# Side-chain swaps in a minibinder for a DUF1885 protein

The target is a DUF1885 domain-containing protein from Bacillales.

Target sequence: MRFHVVRSLFITGGELQVAKSAYIKLVKGSRQQDLSLEDVRKEFQRYIEMTSHTGEQLGWKYADAAFPYTMEEQSRESTRWLLLKGKEGKLYKYLIAGVGSEKNDDEEGLNYIQLVVPDGATHGDTAKANEFCRYLAKAFQAELHLFNGRIMYFNPRKP

Starting minibinder: SKAQIKRAIRRTLRMMRKNKRILRRLIAAGDKSARNKRAIRRVRRRLMLLNQRLLRLRAQELMQ

Modelled complex:
Amino acid sequence: MRFHVVRSLFITGGELQVAKSAYIKLVKGSRQQDLSLEDVRKEFQRYIEMTSHTGEQLGWKYADAAFPYTMEEQSRESTRWLLLKGKEGKLYKYLIAGVGSEKNDDEEGLNYIQLVVPDGATHGDTAKANEFCRYLAKAFQAELHLFNGRIMYFNPRKP
Amino acid sequence: SKAQIKRAIRRTLRMMRKNKRILRRLIAAGDKSARNKRAIRRVRRRLMLLNQRLLRLRAQELMQ
Repeated sequence: MRFHVVRSLFITGGELQVAKSAYIKLVKGSRQQDLSLEDVRKEFQRYIEMTSHTGEQLGWKYADAAFPYTMEEQSRESTRWLLLKGKEGKLYKYLIAGVGSEKNDDEEGLNYIQLVVPDGATHGDTAKANEFCRYLAKAFQAELHLFNGRIMYFNPRKP
Repeated sequence: SKAQIKRAIRRTLRMMRKNKRILRRLIAAGDKSARNKRAIRRVRRRLMLLNQRLLRLRAQELMQ
């Protein structure tokens, strides 16, 4: 039983219940080692483009269901992020994507995407968040740490 | 509540500033001992966790 975990919960989490996060971690073998918020924006844009082509073949409703958000960069002191704001607020509220780093850690490739589902998000938001996590992890050939703590590996192994 | 979230953000930012000062001091000391290296890793991990928490708080602030 680790008292550090309990103490952290009392110090950081004891005042307020906050959003949940999943992490797409760049590791050895990932598509790239450096990461910017612009890289994440470009991958979401690629997702939009790919699903728009499928939508033209299957109908316009598929494209809206695949990416039911608008995308905008926002910033405040010490943070920048992408806001994915739901086009239909009853079905989709919003998701947040940001980037982080441990460049001076003893482990290389600890740049990561943090995808955030706010407390009070819809089931649609949660479902899309999981879909986007898998897409991004595959696109970056990264290590995916899901909202439930499960880990999936999309980084290449030895040939 | 909105006010609770804003207070949590301010505390998180204060903790980040404090730990950034600590990290700068540890690095500037140039001490290559195992103890100092462990201290640096601990502060870097703490800053990473604070940054992750800050993004969650920013996300929650927008919900309201």

All structures and outcomes here are computed predictions rather than assay measurements.

1. The first step swaps Q52→S/L57→W in the binder's second helix, and the result scores far below the starting design. Q52 rests against target Y23, Y112 and Q114 and hydrogen-bonds to Y112. The shorter serine bonds to Y23 and Q114 but no longer reaches Y112, while W57 finds no lasting partner. The binder shifts, and its R17 loses a salt bridge to target E77. The loss of reach at 52 is a plausible cause, though neither swap is tested alone.

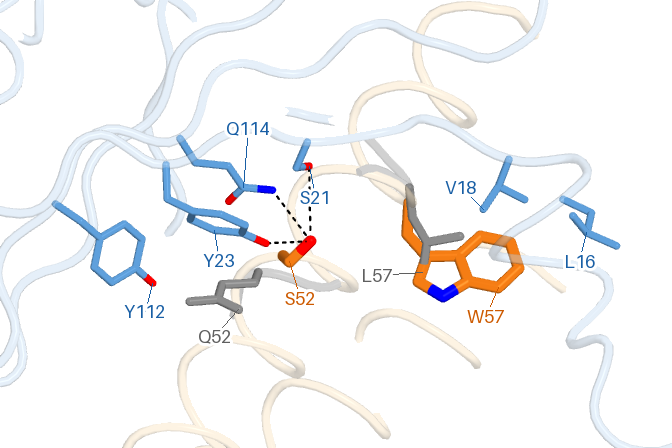
Q52→S/L57→W near target L16, Y23, Y112 and Q114, with old side chains in gray, new ones in orange and target residues in blue. Dashes in these pictures mark polar contacts in a single prediction; the text follows the consensus of the predictions, so the two can differ.

2. R44→E/M63→H, again on the starting design, probably comes out behind in the prediction. Binder R44 only grazes target D105, and the glutamate lies against K103. Near the binder's C-terminus, M63 fits against target K93, Y94, P118 and G120. Histidine gives up K93 and adds a hydrogen bond to the D119 backbone. A flexible, nonpolar side chain may suit this patch better, but the evidence is weak.

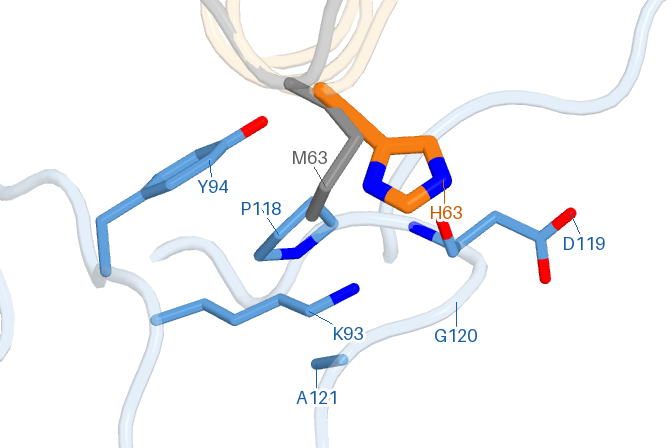
M63→H beside target K93, Y94, P118, D119 and G120.

3. With A8→I/Q52→F, the prediction is a large loss. In the first helix, I8 lacks even alanine's light touch on target L16. F52 leaves target Y23 and Y112 for S21 and V116, and its ring cannot replace the glutamine's side-chain hydrogen bond. The binder again moves and loses its salt bridge to target E77, suggesting that nonpolar bulk is a poor substitute for Q52.

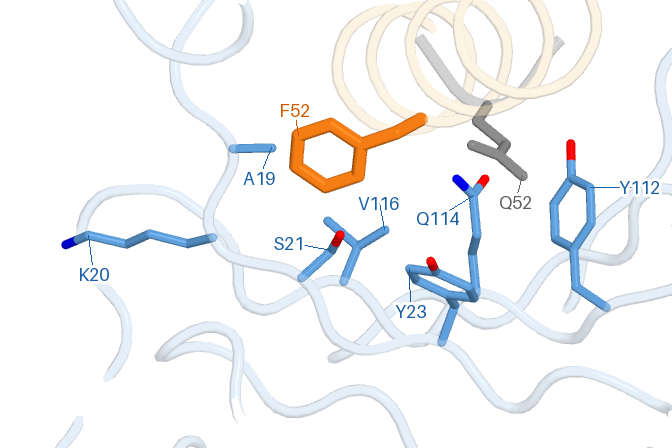
Q52→F among target S21, Y23, Y112, Q114 and V116.

4. The predicted effect of L55→Q/Q60→W is strongly negative. Binder L55 normally sits on target W81, I96, Q114 and V116, a mostly hydrophobic strand surface, while Q60 hydrogen-bonds to the backbone of target A19 and D119. The variant cannot be placed reliably, so its contacts are unknown. Burying a polar amide at 55 or crowding the loops with tryptophan at 60 could each be costly.

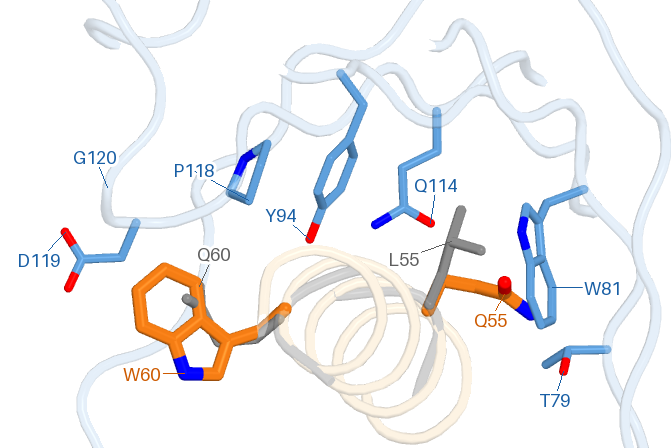
L55→Q/Q60→W, with the variant laid onto the earlier design's pose, near target W81, Y94, Q114, P118 and D119.

5. Q52→I/R53→D is predicted to diminish binding sharply, and it too yields no dependable binding geometry. Isoleucine cannot make Q52's hydrogen bond to target Y112. Aspartate removes the arginine that bonds to the backbone of target T12 and may bring a negative charge near target E15. Either could contribute.

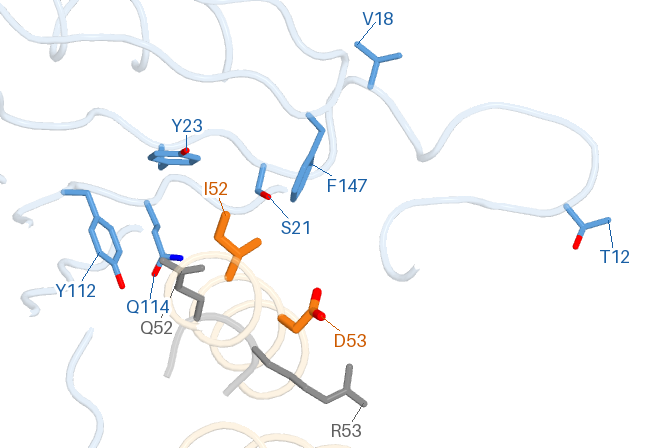
Q52→I/R53→D with target T12, V18, Y23, Y112 and Q114.

6. R44→N/L62→K scores far below the starting design. The contacts do not explain this: N44 lies against target K103, and K62 keeps the leucine's contact with target Y94 while adding L83. One possibility is that lysine's charge is poorly accommodated among these largely nonpolar side chains.

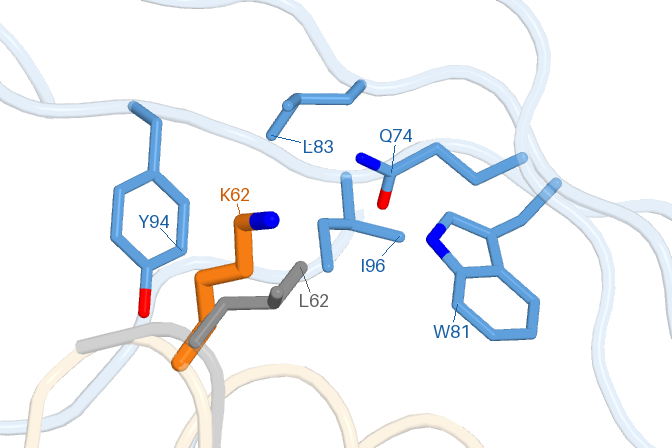
L62→K beside target W81, L83, Y94 and I96.

7. For R53→Q/A59→H, a large loss is predicted. Binder A59 lies close against target I96 and V116, and its backbone hydrogen-bonds to Y94. A histidine ring may be too large for so close an approach. However, the model finds no convincing placement for this variant, and the removal of binder R53, which bonds to the target T12 backbone, could also matter.

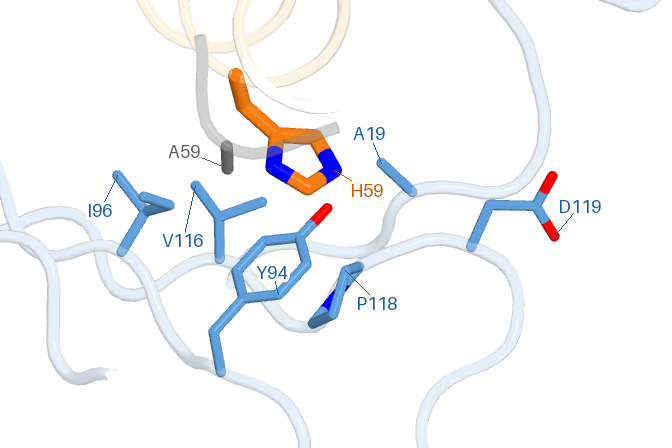
A59→H among target Y94, I96, V116 and P118.

8. R44→H/R53→Y comes out ahead in the prediction and is carried forward as the best design so far. H44 rests on target K103 and N104. Y53 trades the arginine's bond to target T12 for packing against F10 and E15 and a hydrogen bond to the L16 backbone. Nearby, binder R56 gains a salt bridge to target E15 and a bond to the V18 backbone, and binder A8 settles on target L16, although binder Q60 lets go of target A19. Tyrosine, with both a broad ring and a hydroxyl, appears to organize this target loop, but H44 may share the credit.

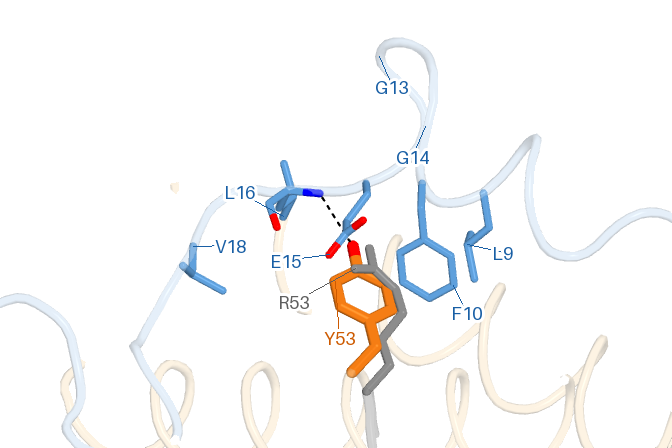
R53→Y against target F10, E15, L16 and V18.

9. On this new background, R41→H/L62→M makes essentially no predicted difference and is not kept. H41 contacts target K103 and N104, where arginine only brushed D105. M62 extends from target Y94 to L83 and I96. Its tolerance fits the idea that position 62 prefers an uncharged side chain, and the step shows that added contacts need not improve a design.

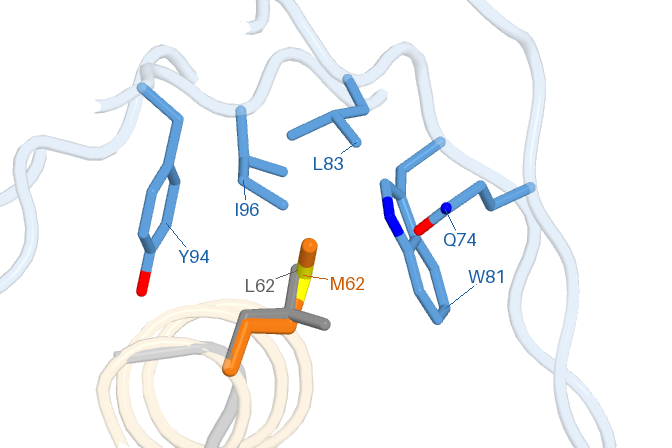
L62→M beside target L83, Y94 and I96.

10. Q52→W/L55→Y falls far behind the best design so far in the prediction. Like phenylalanine before it, W52 leaves target Y23 and Y112 for S21 and V116. Y55 keeps contact with target W81, I96 and V116 and hydrogen-bonds to the V99 backbone, but the binder is displaced and its Y53 no longer rests on target E15. Two large rings a helical turn apart may be more than this surface can hold.

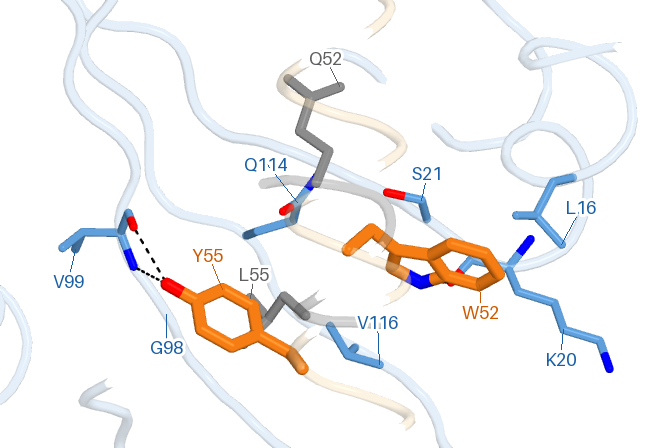
Q52→W/L55→Y near target S21, G98, V99, Q114 and V116.

11. R25→K/R46→Y scores level with the best design so far, which stays unchanged. Binder position 25 has no stable target contact with either residue. Y46, unlike the arginine, lies along target V6, S8 and F10 and bonds to the backbone of R7 and L9. These contacts bring no evident benefit, perhaps because this N-terminal stretch of the target is flexible and costly to hold in place.

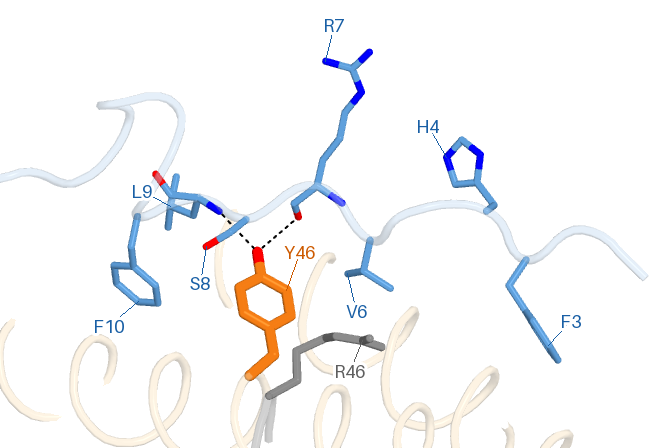
R46→Y along target V6, R7, S8, L9 and F10.

12. The predicted effect of Y53→R/L55→F is neutral, and the pair is set aside. R53 bonds to the backbone of target G13 but gives up the tyrosine's packing, and binder A8 loses target L16. F55 keeps target W81 and Q114 and exchanges I96 and V116 for G98, whose lack of a side chain can leave room for a ring. Binder N51 gains a bond to the target V99 backbone. A loss at 53 and a gain at 55 may be cancelling.

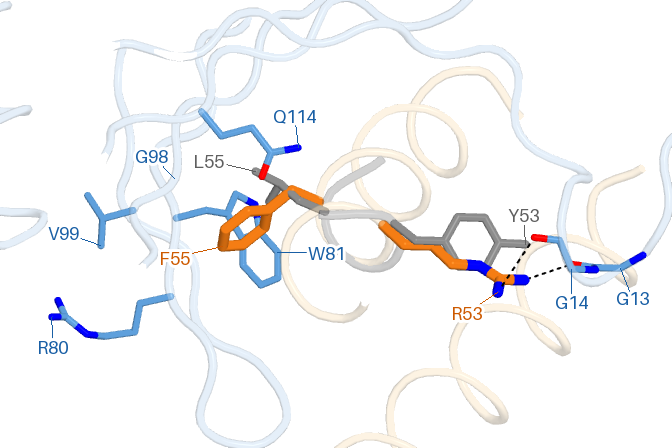
Y53→R/L55→F with target G13, W81, G98, V99 and Q114.

13. R41→S/R42→M leaves the prediction about where it was and is not adopted. Neither new side chain holds on to the target, and of the old ones only R41 skims target D105. These binder positions seem peripheral, so removing their positive charges has little effect.

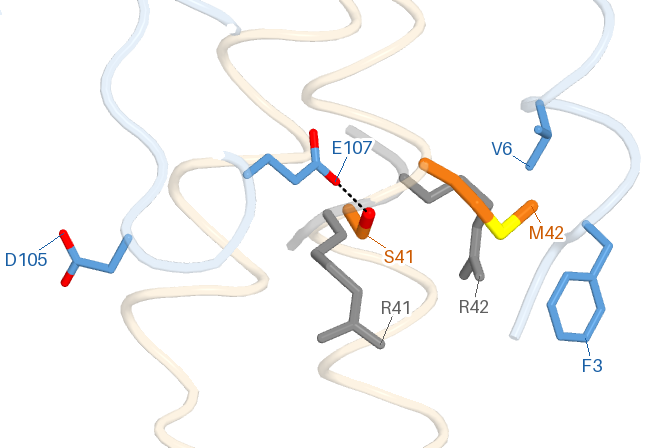
R41→S/R42→M with target F3, V6, D105 and E107.

14. R11→L/Y53→S gives a predicted loss. In the first helix, L11 picks up target R2, V5 and V6, whereas the small S53 scarcely reaches target F10. The accompanying gains of step 8 disappear: binder A8 leaves target L16, and binder R56 loses target E15 and V18, bonding to Y23 instead. This suggests that the ring at 53 supports its neighbors' contacts as well as making its own.

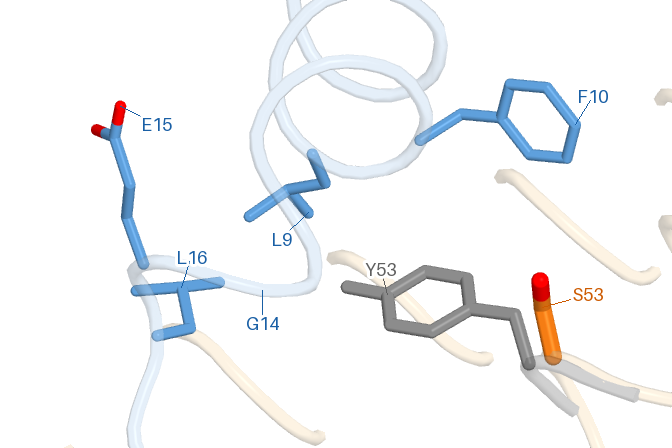
Y53→S near target F10, E15 and L16.

15. Q4→E/Y53→R also scores below the best design so far. Binder position 4 only brushes target L16 before and after the swap, and R53 now has no persistent partner. Binder A8 and R56 lose the same contacts as in step 14, which points to the missing tyrosine. It also strengthens the inference that F55 offset a loss in step 12.

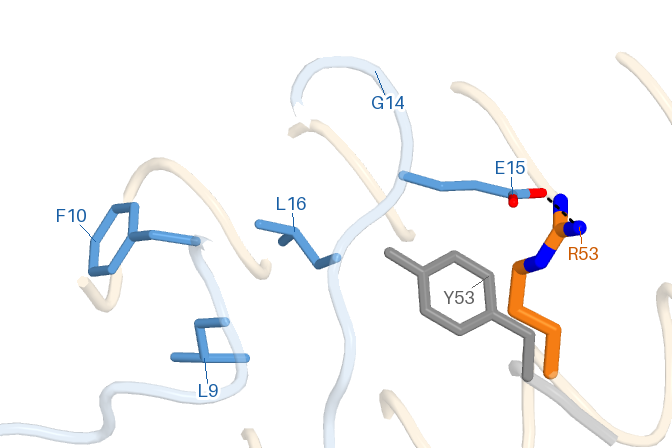
Y53→R near target F10, G14, E15 and L16.

16. L55→F/R58→L is predicted to boost binding, and both swaps are kept. F55 spreads over target T79, W81, G98 and Q114, and binder N51 again bonds to the target V99 backbone, this time with Y53 in place. Binder R58 lay close to the like charge of target R76. Leucine removes that presumed repulsion while still resting on target W81, and binder E61 now forms a salt bridge with R76. The backbone hydrogen bonds from binder A59 and M63 to target Y94 are lost, but better packing and charge pairing seem to outweigh them. The share due to each swap is unresolved.

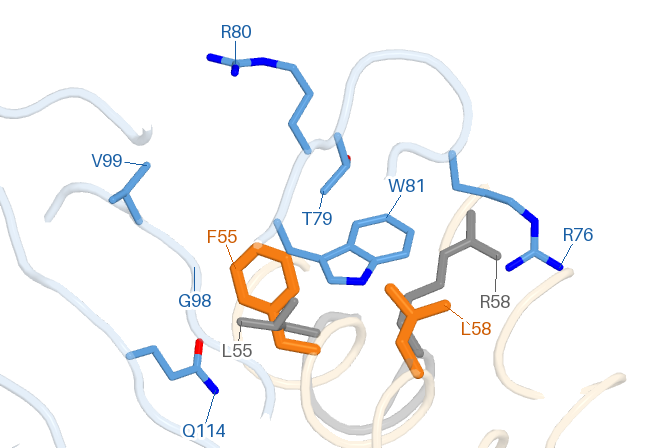
L55→F/R58→L among target R76, T79, W81, G98 and Q114.

The best design overall carries R44→H/R53→Y/L55→F/R58→L. It scores far above the starting design, and its interface is predicted with confidence.

Final minibinder: SKAQIKRAIRRTLRMMRKNKRILRRLIAAGDKSARNKRAIRRVHRRLMLLNQYLFRLLAQELMQ

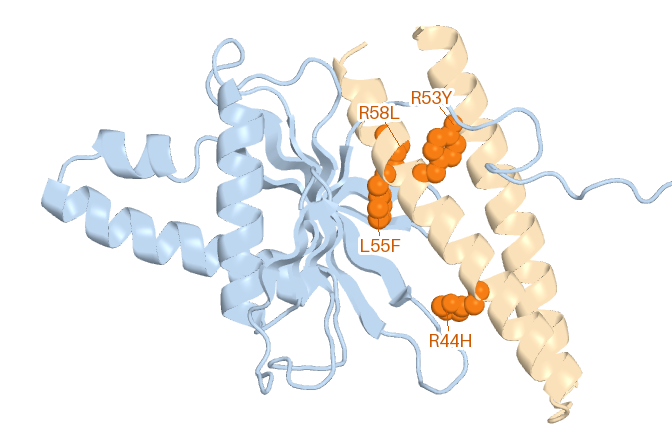
The whole final complex, with the target in pale blue, the binder in pale orange and the side chains that differ from the start as orange spheres.

For this target, the predictions favor an interface carried mainly by the binder's second helix, although every preference is inferred from paired swaps. Position 52 is best left as glutamine, which reaches target Y23, Y112 and Q114; every variant with serine, isoleucine, phenylalanine or tryptophan there scores far lower. Position 53 favors tyrosine against the target loop around E15 and L16, with binder R56 alongside to pair with E15. Position 55 favors a hydrophobic side chain on target W81, with phenylalanine apparently ahead of leucine, and position 58 an uncharged one such as leucine, leaving target R76 to binder E61.

Toward the end of the helix, the predictions favor a small residue at 59, leucine or methionine at 62 and, tentatively, methionine at 63. They argue against glutamine at 55, bulky rings at 59 or 60 and a positive charge at 62. Binder positions 25, 41, 42 and 46 appear tolerant, and extra contacts at this periphery bring no predicted gain.